A lone tryptophan is the only aromatic residue at this site on the DsrE/DsrF-like family protein from Halobaculum. The rest of the surface is largely arginines, acidic side chains and small residues, spread over strands, helices and a glycine-rich loop.

The target's sequence: MRTVFHVSTVDQLSYVDAKVTNLLADDAVDVRAVVVVVDSPAVVDAAAEGDGRERVEAILAAGDGETAGDSGAETAFRVCSNALRGATATLTDLPARVEAASSGVGELTRLQGGGWAYIRP

The starting binder, a nanobody (VHH): QVQLQESGGGLVQAGGSLRLSCAASGYIGSFEAMGWYRQAPGKEREFVAAIRYGGSTYYADSVKGRFTISRDNAKNTVYLQMNSLKPEDTAVYYCAAGEFLYRRFDYWGQGTQVTVSS

This is the structural model for those sequences.
């Protein structure tokens, strides 16, 4: 299964990493890919430094480690290009594996149209 | 039905370059991951490189710095630029594509031969 998390607020960013961890640890579901999509300039800025940055790094690391190898699970973090233009931070200020999407709503539409489950945490 | 078609293989001298291409047909939308594997005679198929829809790239250690993967999402096409080729790079190169991020591929091409002579 594949799951996309829709993050629009700084509050959501503050705990989405725990939700990703819980989902990947849940033996009742076979989730092998998780994408987090951010569509707010405030969340982009929060992801660039401090606690927010550490949470993004934790999400990306969940897809890289031994746990991901055992389950085969992979993770990605994507930011809306419109949100990037409204933010103070640039893509290079974010963790290195963060990707830009053409738009947040476009990326969510594309993923859901491709059969990804949708979660707004 | 999805079909992957590789092109650009051939014979090249050591130190030379080749550019592989792989175009997908029969798939609606864009793949989340596209990549390349290779298999030399008597060996297991091995990972070479992959690229996500979002642009992140991954390389086997044996090809880092020599090979570059790229993609055109709108055309469902993946490319592999192979520079500084060595005889050890001789293999059949397979295109792969999937709906997961980079370690699982659901669709495979028939392969294209790359032969590097010393």
């Amino acid at each position: 299964m594949r799951t996309v998390f829709h993050v629009s607020t700084v509050d959501q960013l503050s705990y989405v990493d725990a939700k990703v961890t819980n989902l990947l640890a849940d033996d009742a579901v076979d989730v092998r890919a998780v994408v987090v999509v951010v569509d707010s300039p405030a969340v982009v800025d929060a992801a660039a430094e401090g606690d927010g940055r550490e949470r993004v790094e934790a999400i990306l690391a969940a897809g890289d480690g031994e746990t991901a190898g055992d389950s085969g699970a992979e993770t990605a973090f994507r930011v809306c290009s419109n949100a990037l233009r409204g933010a103070t931070a640039t893509l290079t200020d974010l963790p290195a594996r963060v990707e830009a999407a053409s738009s947040g709503v476009g990326e969510l539409t594309r993923l859901q149209g491709g059969g990804w489950a949708y979660i707004r945490p | 039905q999805v079909q992957l078609q590789e092109s650009g293989g051939g014979l090249v001298q050591a130190g030379g370059s080749l550019r592989l291409s792989c175009a997908a047909s029969g798939y609606i939308g864009s793949f989340e991951a596209m990549g390349w594997y290779r298999q030399a005679p008597g060996k297991e198929r091995e990972f070479v490189a992959a690229i996500r829809y979002g642009g992140s790239t991954y390389y086997a250690d044996s090809v880092k710095g020599r090979f570059t993967i790229s993609r055109d999402n709108a055309k469902n096409t993946v490319y592999l630029q192979m520079n500084s080729l060595k005889p050890e790079d001789t293999a059949v190169y397979y295109c792969a594509a999937g709906e997961f991020l980079y370690r699982r591929f659901d669709y495979w091409g028939q392969g294209t031969q790359v032969t590097v002579s010393s």

The structures and binding effects described here come from a prediction model, so they are plausible estimates and not measurements. Residues are numbered sequentially along each chain, not by an antibody scheme. Each step makes substitutions in the binding loops (CDRs) of the running best, which at first is the starting nanobody.

Q: What does Arg52→Tyr + Ser56→Leu do in CDR2?

A: It ranks lower than the start and is dropped. A positive charge and a small hydroxyl give way to more hydrophobic groups, but neither design docks reliably, so contacts cannot explain the difference.

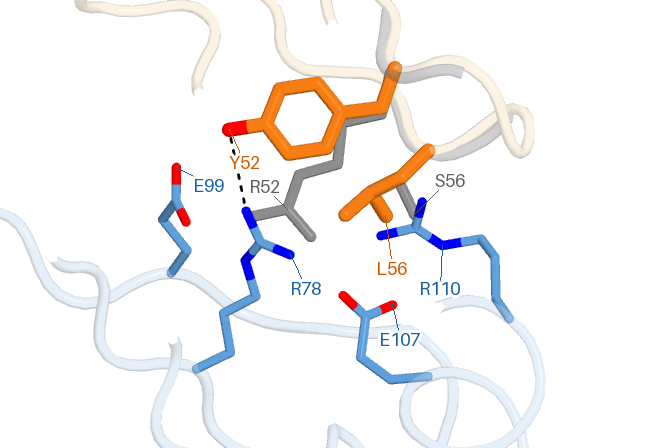
Arg52→Tyr + Ser56→Leu near target Arg78, Glu99, Glu107 and Arg110, with the old binder laid onto the new pose, old side chains gray, new ones orange and target residues blue. These views use one predicted model apiece and draw its polar contacts as dashes; the discussion ignores those that don't recur across predictions.

Q: How does Gly54→Asn + Tyr102→Arg fare?

A: This pair underperforms the start in silico. CDR2 gains an amide and CDR3 trades a ring for a positive charge. The binder's placement remains too uncertain to suggest a reason.

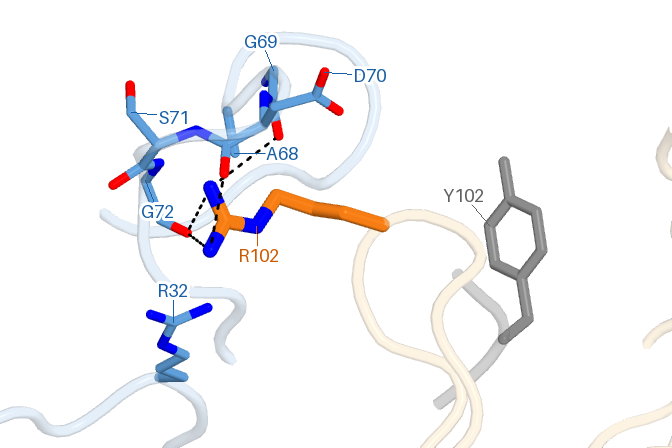
Tyr102→Arg beside target Arg32 and Ala68 through Gly72, with the old binder overlaid on the new pose.

Q: What comes of Tyr58→Glu + Phe100→Gly?

A: The ranking is essentially unchanged, and the start remains the running best. Both substitutions remove a ring. Binder Glu58 in CDR2 finds no consistent partner, while Gly100 in CDR3 only grazes target Glu74.

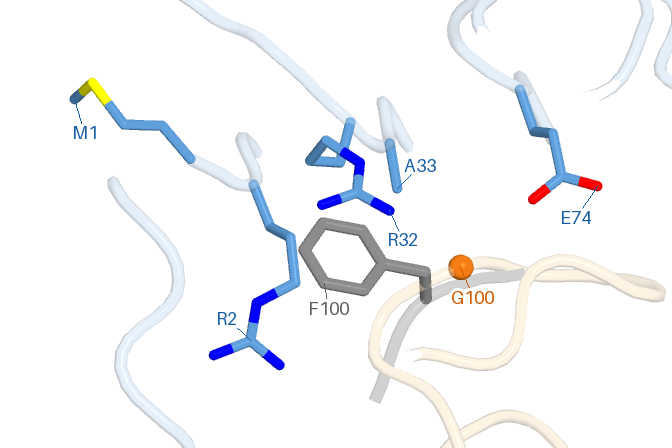
Phe100→Gly with target Arg2, Arg32 and Glu74.

Q: What about Gly54→His + Phe100→Tyr?

A: It is predicted to bind much more tightly and becomes the running best. The nanobody now adopts a well-defined pose. Its His54 rests against target Arg78, Glu99, Ala101 and Glu107, and hydrogen-bonds to Glu107, Arg110 and the backbone of Ala100. Histidine can both donate and accept hydrogen bonds, which plausibly suits this patch of mixed charge.

Binder Tyr100 lies against target Arg2, Arg32 and Ala33 and hydrogen-bonds to the backbone of Met1. Aromatic rings generally sit well against arginines, and tyrosine adds a polar tip. The substitutions arrive together, so neither earns the credit alone.

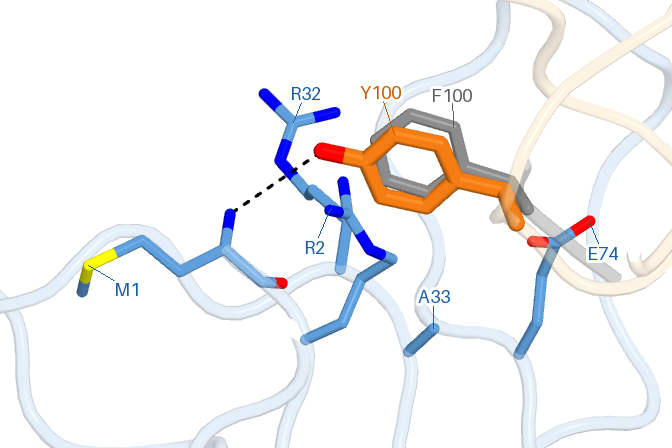
Phe100→Tyr with target Met1, Arg2, Arg32 and Ala33.

Q: How does Tyr53→Trp + Glu99→Asp + Arg104→Thr compare?

A: It ranks far lower. In the running best, binder Tyr53 leans on target Arg110, binder Glu99 on target Arg2, and binder Arg104 on target Arg32. With a bulkier ring in CDR2 and shorter side chains in CDR3, no dependable pose remains, and the cause cannot be narrowed down.

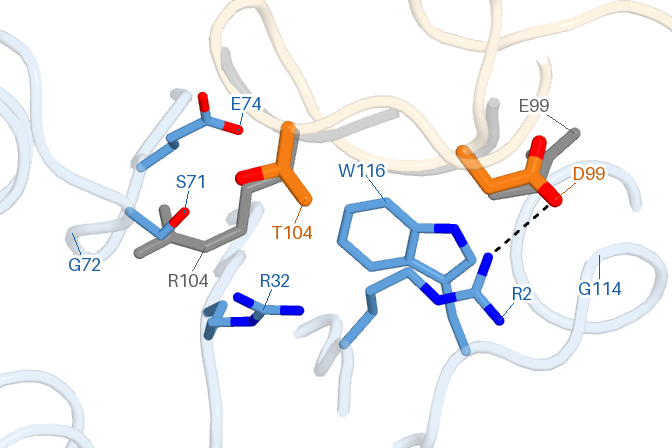
Glu99→Asp + Arg104→Thr near target Arg2, Arg32, Glu74 and Trp116.

Q: What follows from Tyr53→Phe + Tyr58→Phe + Tyr102→Trp?

A: The combination ranks higher and is carried forward as the running best. Binder Phe53 still leans on target Arg110, suggesting that this contact needs no hydroxyl. Position 58 has no lasting partner before or after. Binder Trp102 keeps the main-chain hydrogen bond to target Glu74 but loses the tyrosine's packing there. The contacts do not account for the gain.

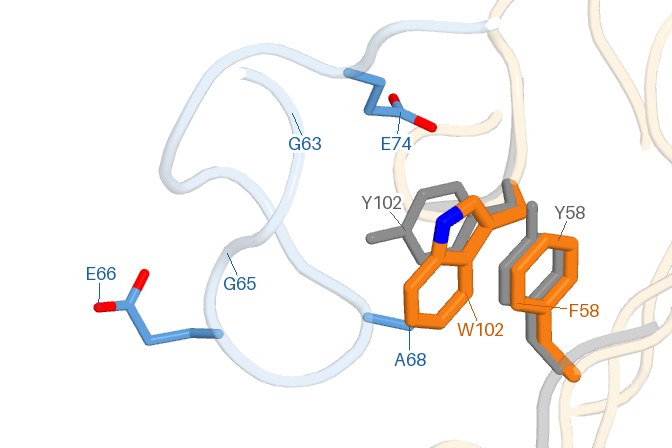
Tyr58→Phe + Tyr102→Trp with target Gly63, Gly65, Glu66 and Glu74.

Q: What is the effect of His54→Gly + Trp102→Gly + Arg103→Ser?

A: It is computed to be unfavorable. Binder Gly54 loses the histidine's hydrogen bonds and merely brushes target Arg78, Glu99 and Ala100. Binder Ser103 gives up the arginine's bonds to the backbone of target Gly63 and Ala73, bonding to Glu74 instead. The main chain at binder positions 102 and 103 still holds target Glu74 despite the smaller side chains.

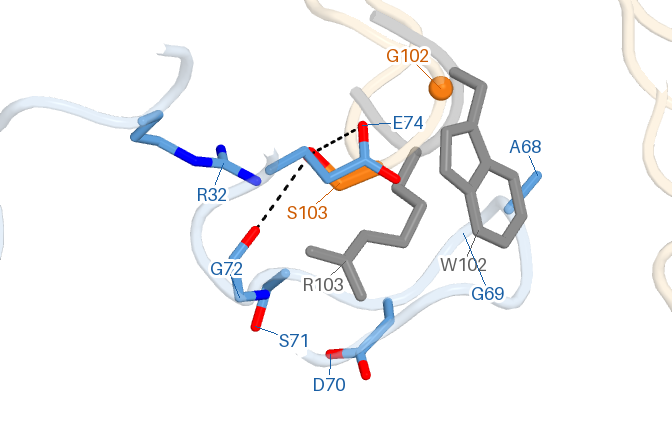
Trp102→Gly + Arg103→Ser beside target Arg32, Asp70 and Glu74.

Q: Where does Tyr100→Ile + Arg103→Lys land?

A: It ranks far below the running best. Binder Ile100 touches target Arg2 and Arg32 but no longer Ala33. Binder Lys103 keeps the bond to target Gly63 while losing Ala73 and Gly65. Lysine preserves the charge but lacks arginine's broad fan of hydrogen-bond donors, which may matter against an exposed backbone.

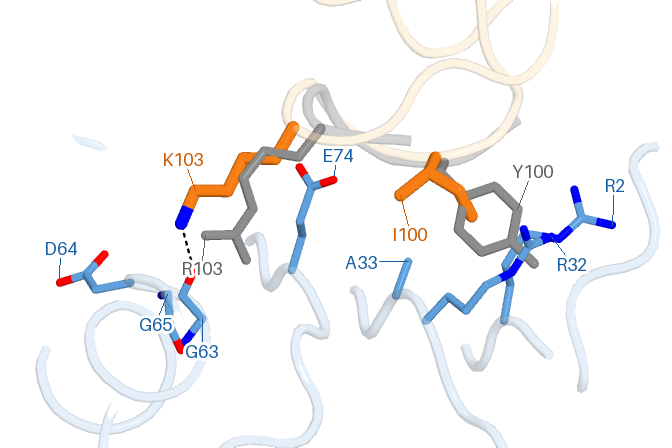
Tyr100→Ile + Arg103→Lys with target Arg2, Arg32, Ala33, Gly63 and Glu74.

Q: And Tyr100→Arg + Arg104→Lys?

A: Much weaker binding is predicted. Binder Arg100 brings a positive charge close to target Arg32 and loses Arg2 and Ala33. Binder Arg104 had lain against target Arg32, despite their like charges, and bonded to the backbone of Asp70. The lysine only skims target Glu74.

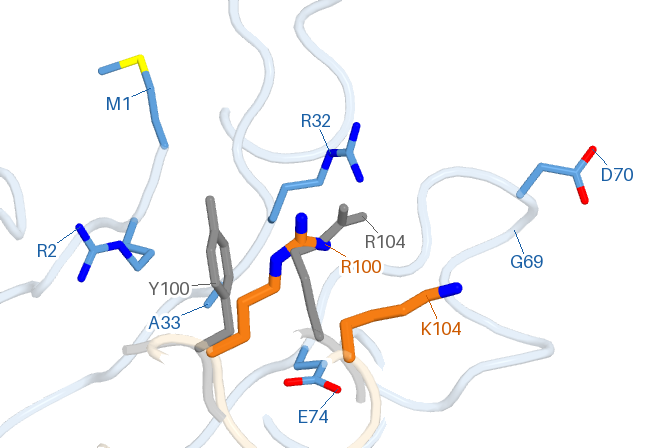
Tyr100→Arg + Arg104→Lys near target Arg2, Arg32, Asp70 and Glu74.

Q: What happens with Arg52→Lys + Phe53→Gly?

A: The variant underperforms heavily in silico. Binder Lys52 retains the salt bridge to target Glu99, but Gly53 has no ring to lay on target Arg110. The pose shifts, and binder His54 loses target Arg78, Glu99 and Ala100. The original pair may therefore help hold CDR2 in place.

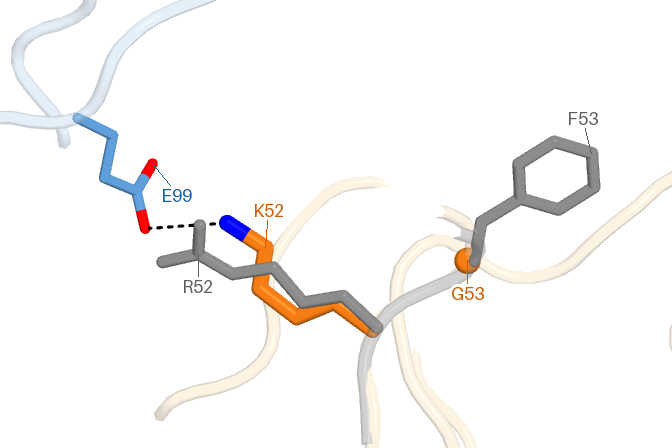
Arg52→Lys + Phe53→Gly beside target Glu99, with the old binder overlaid on the new pose.

Q: How does His54→Gly + Tyr100→Gly turn out?

A: It is computed to be strongly unfavorable. Binder position 54 loses its whole network around target Glu107 and Arg110. Position 100 lets go of target Arg2, Arg32 and Ala33, leaving a faint touch on Glu74. Lost side-chain contacts are the likely cause, perhaps compounded by glycine's flexibility.

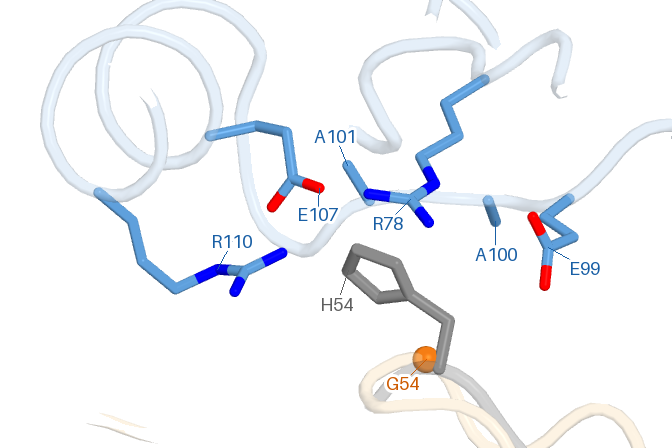
His54→Gly among target Arg78, Glu99, Glu107 and Arg110.

Q: What does Phe53→Tyr + Tyr100→Ile bring?

A: The design ranks much lower. Binder Tyr53 meets target Arg110 just as phenylalanine does, whereas Ile100 keeps target Arg2 but exchanges Arg32 and Ala33 for Glu74. Both isoleucine variants lose target Ala33, which suggests that a branched side chain replaces the flat ring poorly, although neither tests it alone.

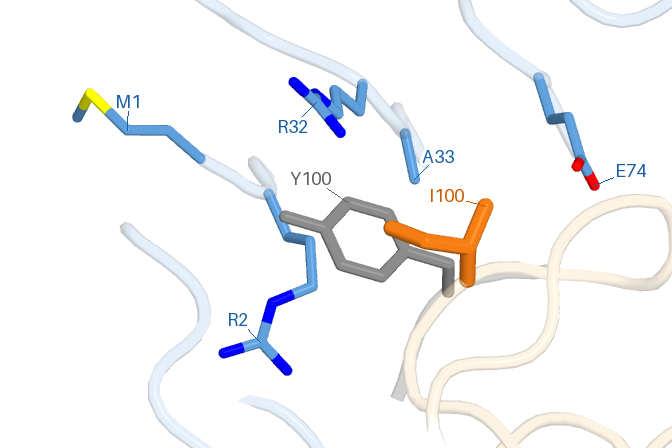
Tyr100→Ile with target Arg2, Arg32, Ala33 and Glu74.

Q: What about His54→Gln + Ser56→Tyr + Arg103→His?

A: This set is predicted to bind far more weakly. Binder Gln54 partly imitates histidine, keeping target Arg78, Glu99 and Glu107 but missing Ala100, Ala101 and Arg110. Binder Tyr56 replaces the serine's hydrogen bond to target Glu99 with packing against Arg97 and Glu99. Binder His103 touches only target Glu74, with none of the arginine's hydrogen bonds.

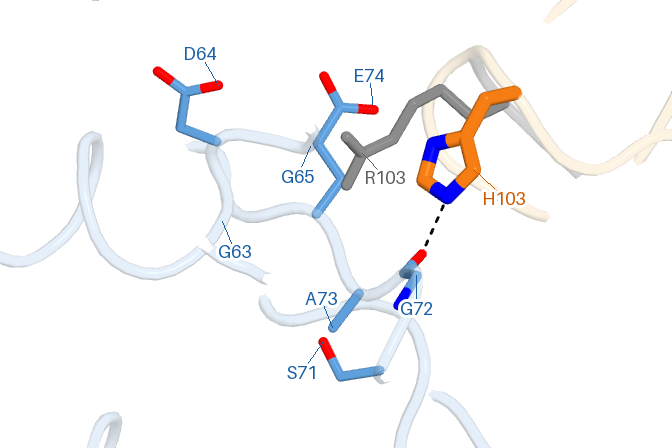
Arg103→His beside target Gly63, Gly65, Ala73 and Glu74.

Q: How does Tyr100→Asp + Arg103→Lys fare?

A: It underperforms the running best in silico. Binder Asp100 forms salt bridges with target Arg2 and Arg32, as does binder Asp106, but it also sits near the negative charge of target Glu74. Binder Lys103 moves from target Gly63 and Ala73 to the stretch from Glu66 to Gly69. The new charge pairs apparently do not repay what is lost.

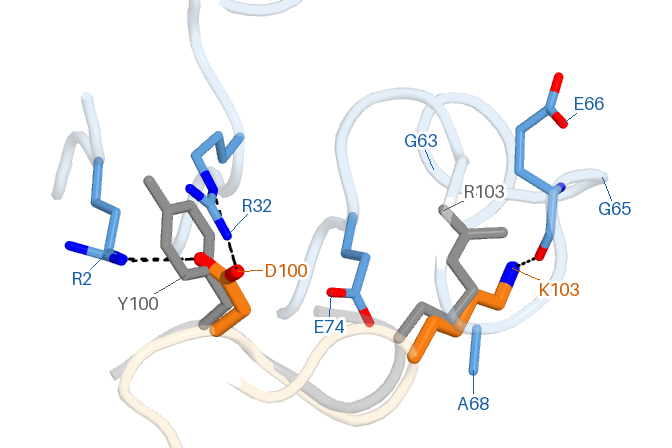
Tyr100→Asp + Arg103→Lys with target Arg2, Arg32, Glu66 and Glu74.

Q: What results from Ser56→Pro + Arg103→Leu + Arg104→Lys?

A: The ranking falls steeply. Binder Pro56 touches target Glu99 but has no hydroxyl to bond with it. Binder Leu103 and Lys104 make only glancing contact with the target loop around Asp70 and Glu74. Every substituted position loses hydrogen bonding, a plausible reason for the drop.

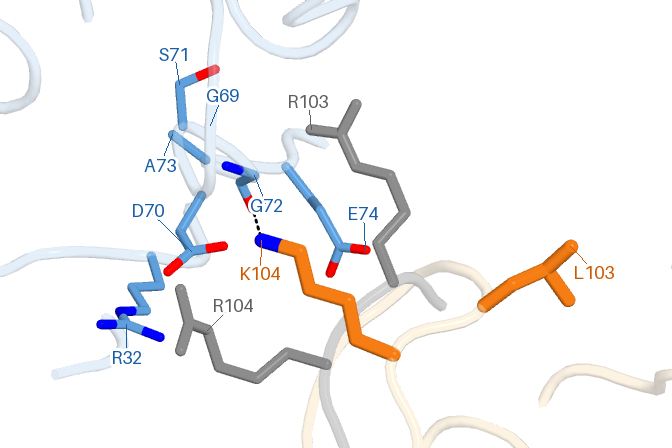
Arg103→Leu + Arg104→Lys near target Arg32, Asp70, Ser71 and Glu74.

Q: Where does Ser30→Arg + Tyr100→Arg + Arg104→Thr stand?

A: It is computed to be highly unfavorable. In CDR1, Ser30 had grazed target Arg110, and the arginine finds no stable partner. Binder Arg100 covers the same target residues as the tyrosine but sets a like charge beside Arg32. The short Thr104 loses target Arg32 and Asp70. Repulsion and lost reach may both contribute.

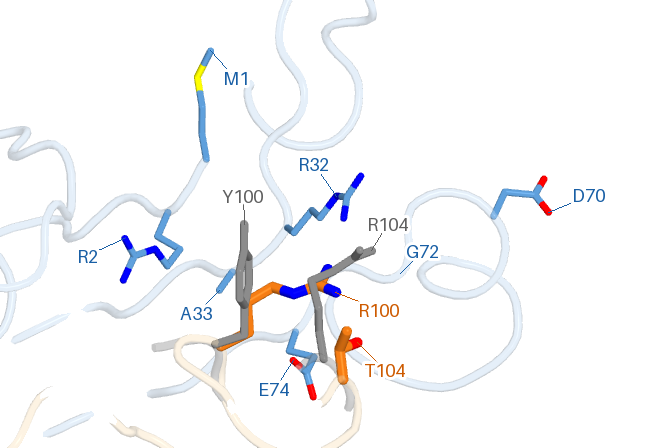
Tyr100→Arg + Arg104→Thr with target Arg2, Arg32, Ala33 and Asp70.

Q: What does Leu101→Val + Arg104→Asn do?

A: It ranks far lower, and the binder no longer settles into a reliable pose. Binder Leu101 had nestled among target Ala33, Val35, Glu74, Thr75 and Trp116, and valine may be too short for this largely hydrophobic spot. Asparagine also lacks the reach of Arg104, so either substitution could be responsible.

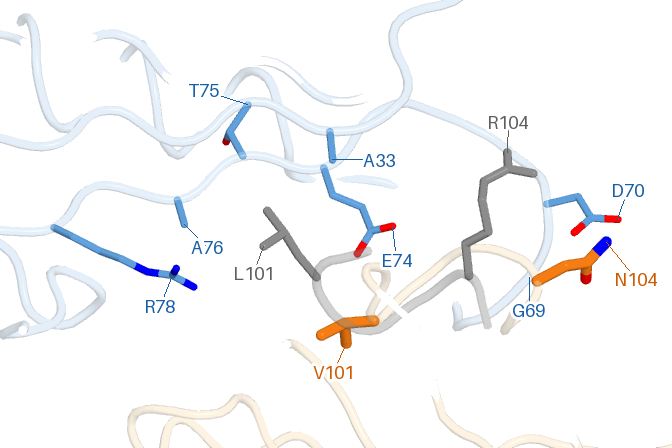
Leu101→Val + Arg104→Asn near target Ala33, Asp70, Glu74 and Thr75, with the variant overlaid on the earlier pose.

Q: And Arg52→Tyr + Tyr100→Asp + Arg104→Gly?

A: Predicted binding is much weaker, with no trustworthy placement on the target. The substitutions remove the charge that pairs with target Glu99, the ring against target Arg2 and Arg32, and the side chain that reaches target Asp70. Their separate effects cannot be told apart.

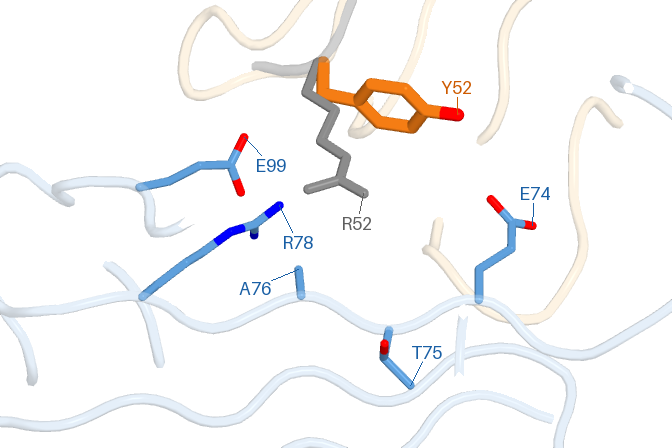
Arg52→Tyr near target Arg78 and Glu99, with the variant overlaid on the earlier pose.

Q: How does Trp102→Phe + Arg103→Ser compare?

A: It underperforms by a wide margin in silico. Binder Phe102 keeps its main-chain bond to target Glu74. Binder Ser103 also bonds to that glutamate but loses target Gly63, Gly65 and Ala73, the likeliest cost. The contacts do not explain why this variant falls further than the earlier one containing Ser103.

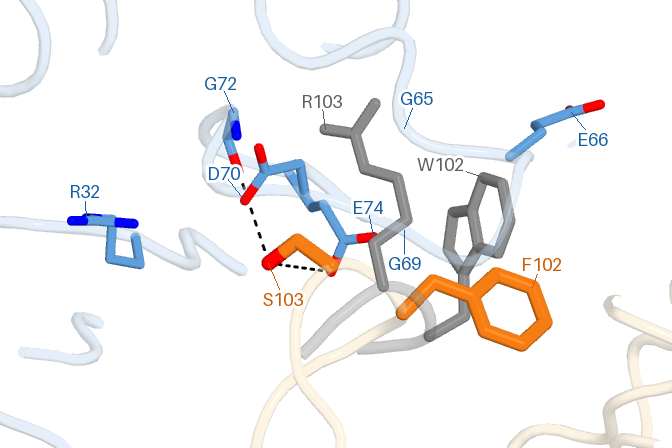
Trp102→Phe + Arg103→Ser beside target Gly65, Asp70 and Glu74.

The best design overall carries Gly54→His + Phe100→Tyr from one step and Tyr53→Phe + Tyr58→Phe + Tyr102→Trp from another. It ranks far above the start and has a confidently modelled interface.

Its sequence: QVQLQESGGGLVQAGGSLRLSCAASGYIGSFEAMGWYRQAPGKEREFVAAIRFHGSTFYADSVKGRFTISRDNAKNTVYLQMNSLKPEDTAVYYCAAGEYLWRRFDYWGQGTQVTVSS

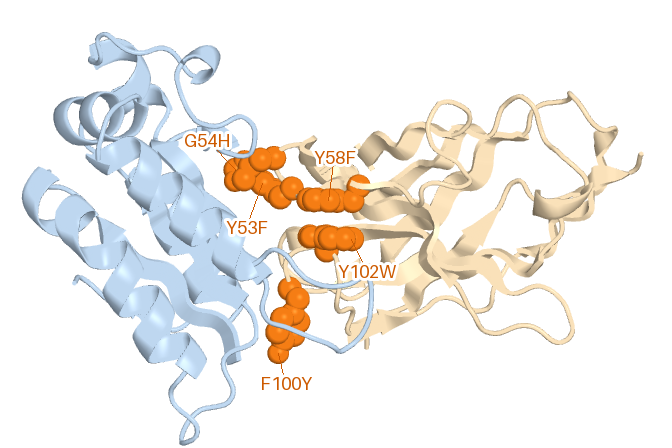
The whole final complex, with the target pale blue, the binder pale orange and the side chains that differ from the start as orange spheres.

In CDR2, the predictions favor histidine at position 54, where a compact ring can hydrogen-bond to both target Glu107 and Arg110. Around it they favor an aromatic ring at 53 against target Arg110, with Arg52 and Ser56 engaging target Glu99. In CDR1, binder Glu32, which is never varied, forms salt bridges with target Arg78 and Arg110.

In CDR3, they favor tyrosine at 100 against target Arg2, Arg32 and Ala33, and leucine at 101 beside target Val35 and Trp116. The binder's main chain from 101 to 103 holds target Glu74, while arginines at 103 and 104 reach exposed target backbone. Binder Phe58 and the side chain of Trp102 have no clear contact role.

Because every step combines substitutions, these preferences are inferences. On that footing, the predictions argue against stripping the rings from binder positions 53 and 54, putting a charged, branched or tiny residue at 100, shortening Leu101, or replacing Arg103 or Arg104, even with lysine. Charged as this site is, it appears to reward shape and well-placed hydrogen bonds more than added salt bridges.